A binder for this site had to cover greasy, uneven ground: prolines, aromatic rings and aliphatic side chains, with charged residues close by. The chemical problem was where to offer a hydrocarbon and where a polar group. The target was a DUF4124 domain-containing protein from Bacteroidota.

Target sequence: MKTKTKIWIIVVLSTIAISNLPPINYFLQESYSYQNRDGTFSYTEQPGKGMDYKVGLIRFERFQKLHPEKNHALYRNFTLKPWRFWEWWQMIMHYERFNLPYIHR

Starting binder: PPPPPREREEEEEDYEEDEREIRRILRVRRIKRRMIMIMMRKMIRIIRILLRALRNGGSPSAEDLLEFRRELLDLLSMMREYYALPY

Predicted structure:
Amino acid sequence: MKTKTKIWIIVVLSTIAISNLPPINYFLQESYSYQNRDGTFSYTEQPGKGMDYKVGLIRFERFQKLHPEKNHALYRNFTLKPWRFWEWWQMIMHYERFNLPYIHR
Amino acid sequence: PPPPPREREEEEEDYEEDEREIRRILRVRRIKRRMIMIMMRKMIRIIRILLRALRNGGSPSAEDLLEFRRELLDLLSMMREYYALPY
């Protein structure tokens, strides 16, 4: 393997690794949004980004208890972007945020 | 026969439990944000050491090497602590 190629591989792998580590990964993360089918419940992960996902989940479960006939599923309203290598750790370790069915408005 | 449980009392108890859990999550978030700021400072110090070494033709002093190692090990240790906290 050529020396230039080895250097390039190391740079690429280092960039991927560093972008998924704190403190850098915190600033690169997106605040994602979720809703039920008809949009009567919606939640955005702000200001804590992915750390606020569970807050949204607690509030959705409360909404379900109040409206059991309406809202059986939580949807993500954002598309998956697998090329976002800075979010790969989140996609693996906290896959529940990304594994929700997609709803297109 | 005991009276049936009141749905309003159960709702208020569930609401209070939910609010307590939210407060717990926000406390952990505050800790994590503080750790982020500390780690940023450590990264800045590491970058400054590397820039100093570059200005000196790639010849860092023994003090710079010790400081670099200390800051790097501290940063890695805090990264581990950060990921040990609940999400």

The binder's long first helix ran from the target's K65, R62, I58 and V55, past M51, to a patch formed by P22, P23, Y26 and F27. Its second helix also met target P22, and its tail reached target H94. All structures and outcomes here were computed, and none was tested by experiment. Each step mutated the reference, meaning the best binder so far, and was compared with it.

The first step combined R29->M, A62->P and L66->A. Only R29 had touched the target, lying against P47 and M51 and forming a salt bridge with D52. The modelled interface held level, and the reference stayed. M29 rested on target M51 and D52, so the salt bridge appeared dispensable.

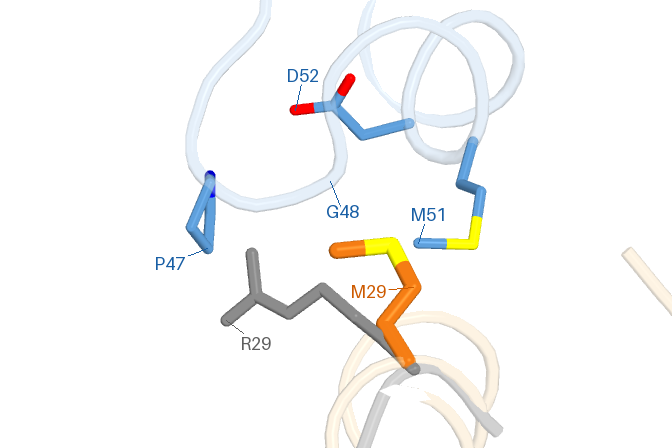
R29->M beside target P47, G48, M51 and D52, with the old side chain gray, the new one orange and the target's residues blue. Each close-up shows one of several predicted models, with close polar atoms joined by dashes; the text follows the consensus of the predictions, so the two can differ.

Next came I22->L, Y82->H and Y87->R. I22 had contacted target V55 and I58, Y82 target P22, and Y87 target H94 and G50, with a hydrogen bond to the latter's backbone. The calculation disfavored the set. H82 kept its partner, but L22 lost target I58 and R87 only grazed target K54. Thinner packing at both ends may have been the cost.

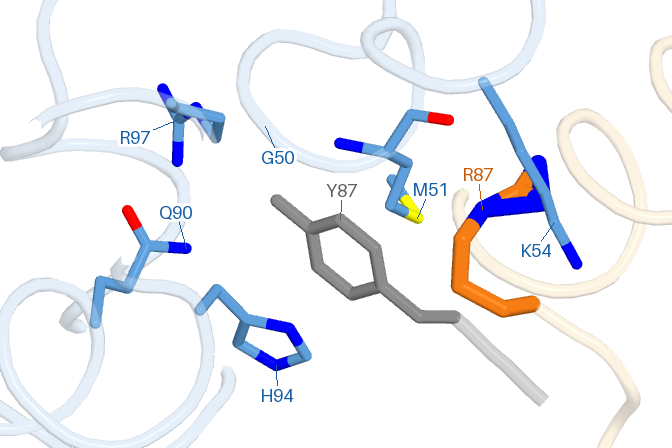
Y87->R with target G50, M51, K54, Q90, H94 and R97.

I36->V and M39->R altered residues that both sat on the target's P22 and P23, with I36 also reaching Y26 and F27. The modelled interface deteriorated. Both replacements lost target P22, and the binder's Y87 lost its contacts. A shorter side chain and a charged one probably covered this nonpolar patch less well.

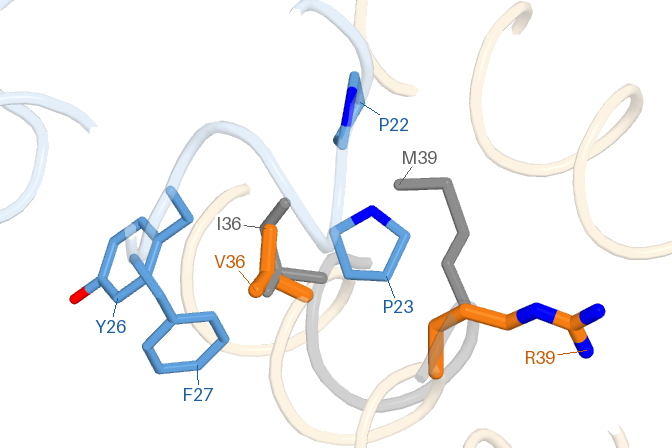
I36->V and M39->R against target P22, P23, Y26 and F27.

The fourth step brought R29->F, I36->K and Y87->W, at positions facing the target's M51, proline patch and H94 respectively. It was strongly disfavored. F29 still found target P47, G48 and M51, but K36 gave up target P23 and F27, and W87 moved to target K54. Placing a charge on the nonpolar patch was one plausible culprit.

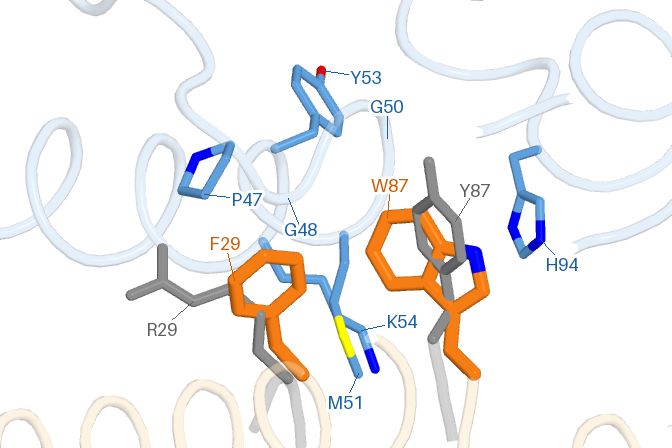
Y87->W and R29->F among target P47, G48, G50, M51, Y53, K54 and H94.

R29->M then returned alongside R33->I. R29 had paired with target D52, while R33 had lain on target Y26 and hydrogen-bonded to it. The modelled interface improved, and this became the reference. M29 spread over target P47, G48, M51 and D52, and I33 bridged target Y26 and P47. The binder's L26 and M37 also gained contacts, with target V55 and F27. Since M29 had brought no gain earlier, I33 or the pairing likely mattered, by extending a nonpolar face.

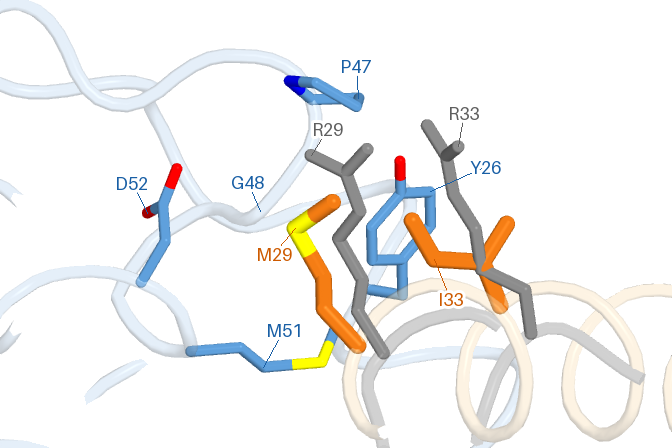
R29->M and R33->I near target Y26, P47, G48, M51 and D52.

Step six applied I33->R, at the bridge between target Y26 and P47, and Y82->T, over target P22. The calculation disfavored it. T82 still touched its proline, but R33 reached only target Y26, consistent with isoleucine fitting that spot better.

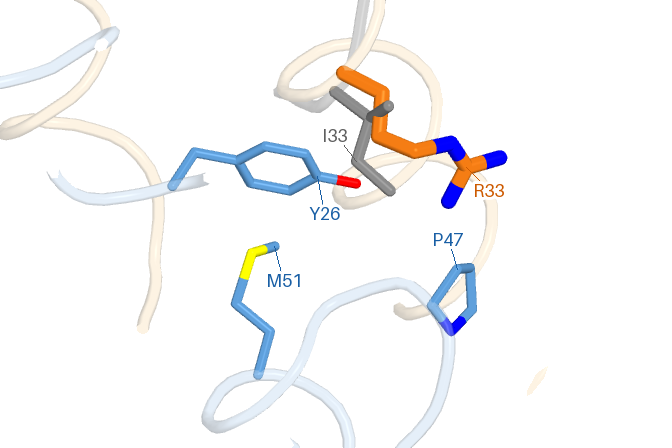
I33->R with target Y26, P47 and M51.

M43->F, Y83->E and Y87->W followed. M43 had touched target P23 and I24, Y83 target P22, and Y87 target G50 and H94. Little changed overall, so the reference stood. F43 kept only target I24 and E83 nearly let go, while W87 nestled among target G50, M51, Q90 and H94, hydrogen-bonding to the histidine. Gains and losses may have cancelled.

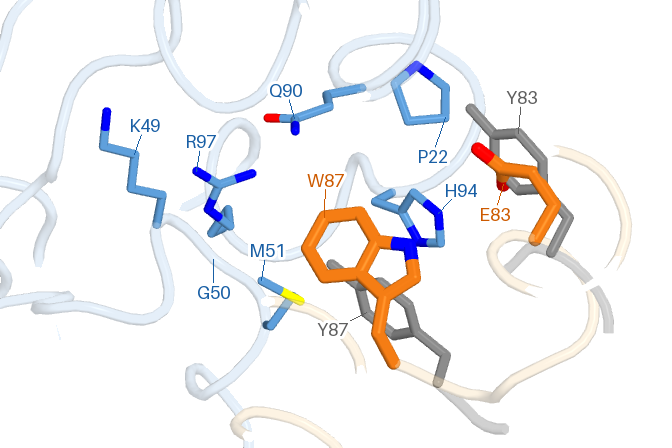
Y87->W and Y83->E with target P22, K49, G50, M51, Q90, H94 and R97.

In E21->D and M79->Q, the old residues had leaned on target I58 and P22 respectively. The calculation had no preference, and neither was kept. D21 drew back, whereas Q79 hydrogen-bonded to the backbone of target P22, perhaps an even trade.

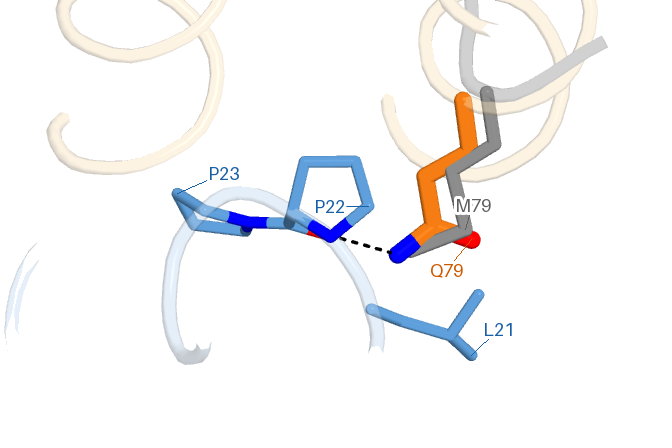
M79->Q beside target L21, P22 and P23.

The ninth step made I22->F, on target V55 and I58, I36->F, on target P23, Y26 and F27, and Y82->V, on target P22. The modelled interface deteriorated sharply, leaving no reliable binding arrangement to inspect. Rings may have been too bulky for the isoleucine sites.

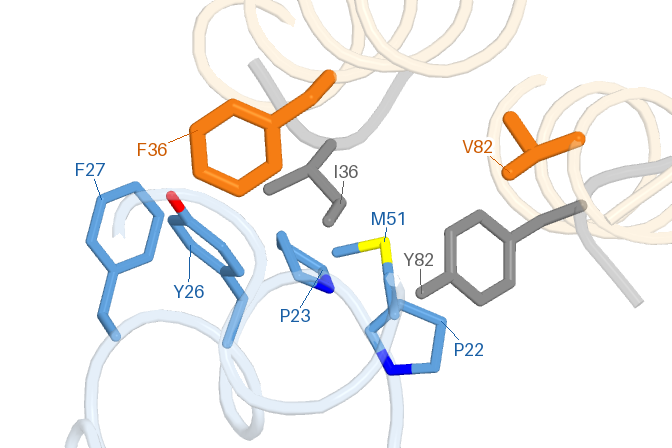
I36->F and Y82->V, overlaid on the earlier pose, with target P22, P23, Y26, F27 and M51.

K32->F, M40->F and Y82->F replaced residues touching the target's M51, its P23 and F27, and its P22, in that order. These were heavily disfavored, and the binder could not be placed with confidence. Evidently, adding hydrophobic rings was not enough, though the responsible mutation remained unknown.

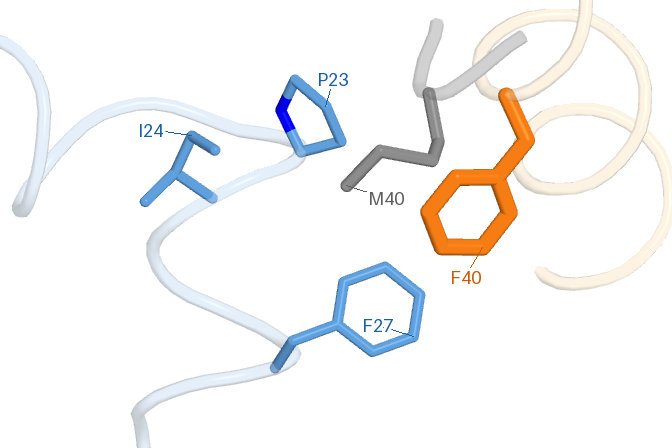
M40->F, overlaid on the earlier pose, with target P23, I24 and F27.

Y15->N and D18->S addressed target R62, which Y15 had lain against and D18 had held in a salt bridge while touching target I58. The result was a tie, leaving the reference in place. Both smaller residues made only glancing contact, suggesting that this end contributed little.

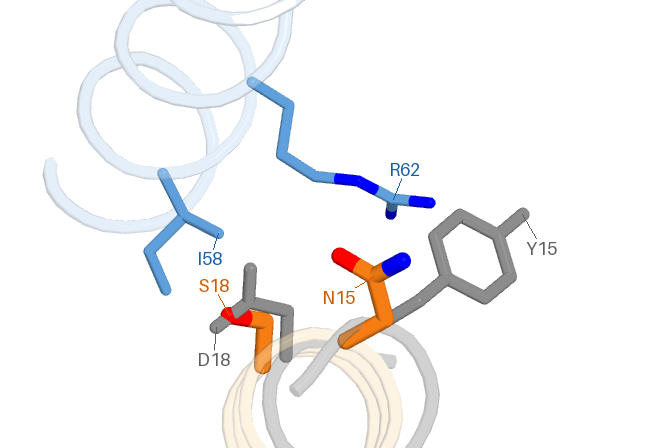
D18->S and Y15->N near target I58 and R62.

Step twelve paired Y15->K, facing target R62, with K32->I, facing target M51. The modelled interface deteriorated severely, and no trustworthy pose emerged to explain why. Both variants that had replaced K32 had now fared this way.

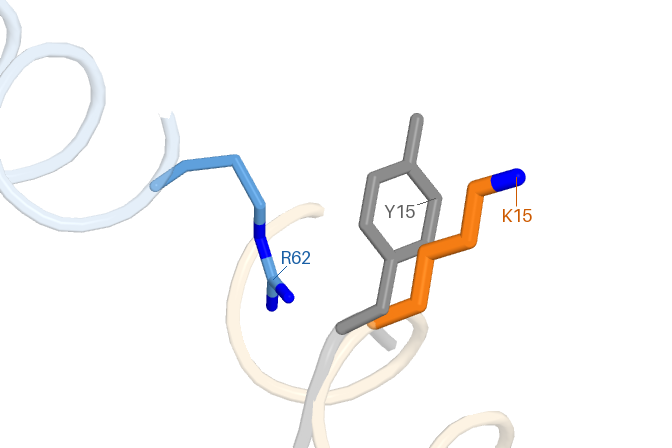
Y15->K, overlaid on the earlier pose, beside target R62.

Then came D14->E, E21->F and I33->F. D14 had brushed target R62, E21 had touched target I58, and I33 target Y26 and P47. The calculation disfavored the trio. The binder sat differently, with F21 on target I58 but E14 and F33 lacking stable partners. Position 33 possibly needed something compact as well as nonpolar.

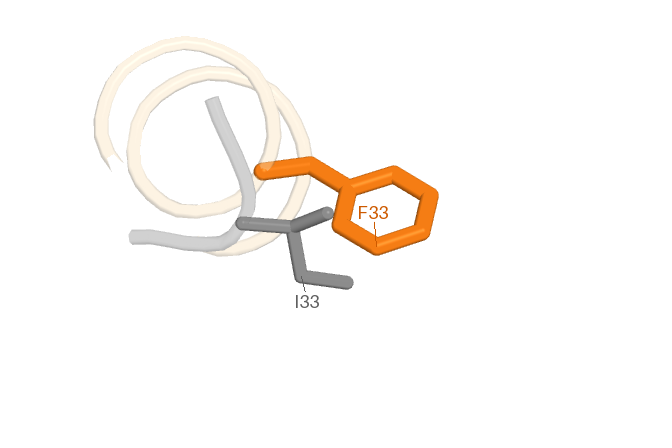
I33->F, with the old binder overlaid on the new pose and no target residue near enough to draw.

Y15->K, at target R62, was tried again with I22->V, at target V55 and I58, and L26->M, at target V55. The modelled interface was essentially unchanged, and the reference remained. K15 and V22 kept their partners, while M26 loosened. Valine, branched like isoleucine, seemed an adequate substitute. Lysine's acceptance here also pointed suspicion at K32->I in step twelve.

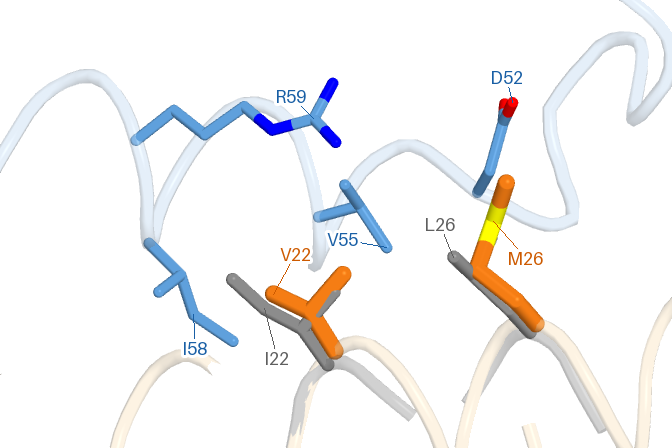
I22->V and L26->M with target D52, V55, I58 and R59.

Y15->N and M37->Y changed residues resting on target R62 and F27 respectively. The pair was strongly disfavored and yielded no dependable pose. As N15 had been tolerated before, the likelier cause was tyrosine, perhaps too large or rigid beside the target's ring.

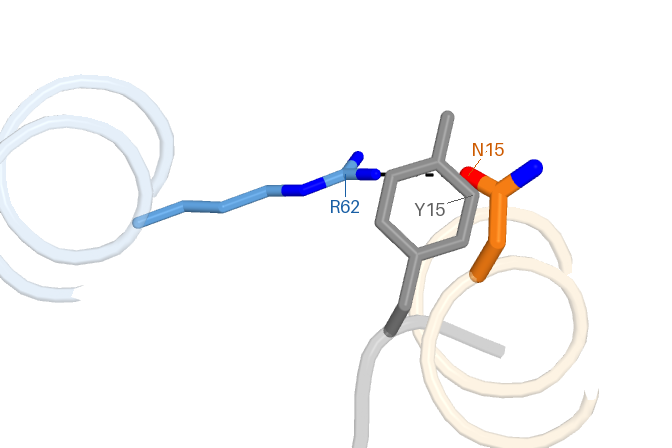
Y15->N beside target R62.

The sixteenth step combined M43->V, E71->N and M79->Q. M43 had covered target P23 and I24, M79 had touched target P22, and E71 had no lasting contact. The calculation favored this design, which became the reference. V43 kept target P23, N71 stayed clear, and Q79 again hydrogen-bonded to the backbone of target P22. That bond may have helped, but it had brought no net gain in step eight, so the credit belonged to the combination.

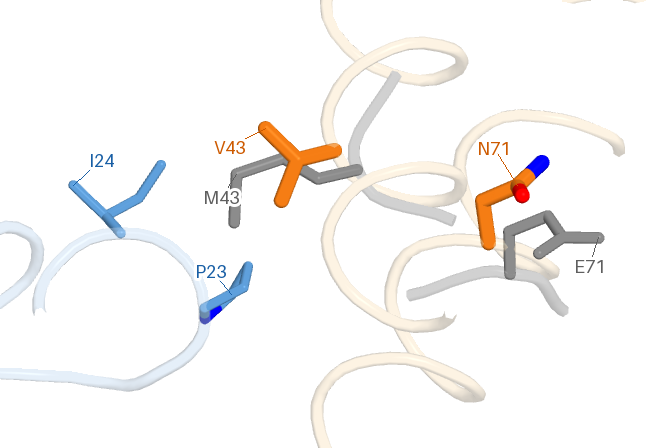
M43->V and E71->N, with target P23 and I24.

Y15->W, I22->D and M29->S altered the contacts with the target's R62, its V55 and I58, and its surface around M51. The modelled interface deteriorated greatly. The pose shifted: W15 disengaged, D22 formed a salt bridge with target R59, and S29 merely skimmed target K49 and G50. The new charge pair apparently could not replace the lost nonpolar packing.

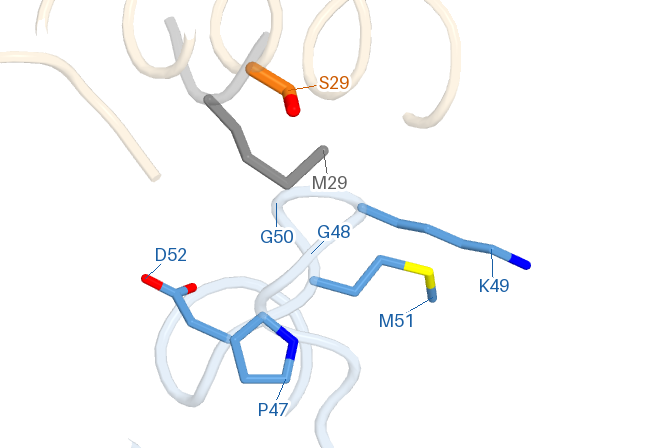
M29->S with target P47, G48, K49, G50, M51 and D52.

R6->K, E9->K and R55->A involved residues with no persistent target contact. The calculation was indifferent, and they were not retained. The replacements also stayed off the target, which probably explained it.

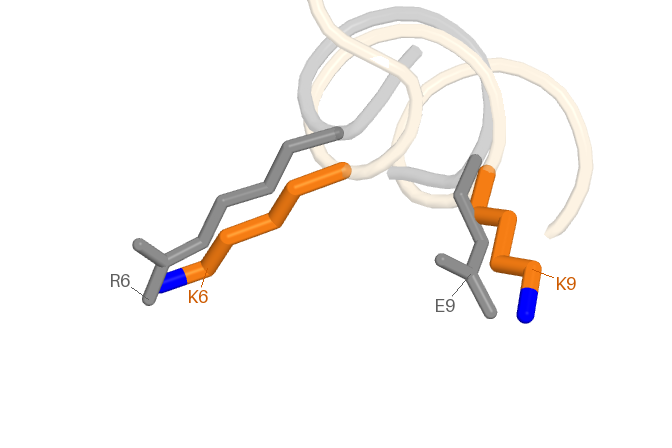
R6->K and E9->K, with no target residue near enough to draw.

R6->K, R27->A and E81->Q likewise changed positions outside the interface. The modelled interface neither improved nor deteriorated, and the reference held. None of the new side chains engaged the target.

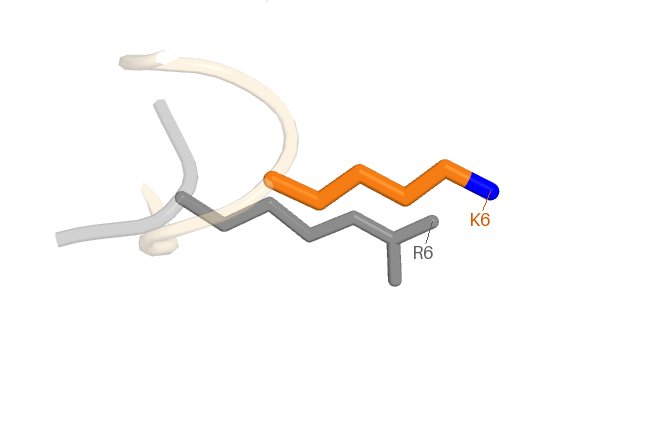
R6->K, with no target residue in drawing range.

The best design overall came from step sixteen and carried R29->M, R33->I, M43->V, E71->N and M79->Q. Its interface was confidently predicted and was favored over the starting one.

Final binder: PPPPPREREEEEEDYEEDEREIRRILRVMRIKIRMIMIMMRKVIRIIRILLRALRNGGSPSAEDLLEFRRNLLDLLSMQREYYALPY

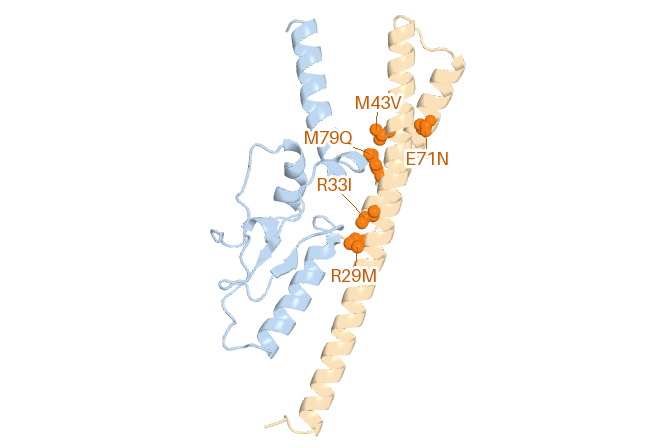
The final complex, with the target pale blue, the binder pale orange and side chains differing from the start as orange spheres.

For this target, the predictions favored a continuous nonpolar face along the first helix. That meant isoleucine or valine at binder position 22 against target V55 and I58, methionine at 29 over target M51, and isoleucine at 33 between target Y26 and P47. The binder's I36, M37, M39, M40 and V43 covered the target's proline and F27 patch. From the second helix, Q79 offered a backbone hydrogen bond to target P22 while Y82 lay against it, and an aromatic residue at 87 suited target H94.

The calculations disfavored designs with aromatic rings at binder positions 22, 29, 32, 33, 36, 37 or 40, with charges at 22, 33, 36 or 39, or without K32 or Y82. Those mutations always came in groups, so each warning remained tentative. Binder positions 15 and 18 and the residues away from the target appeared more forgiving.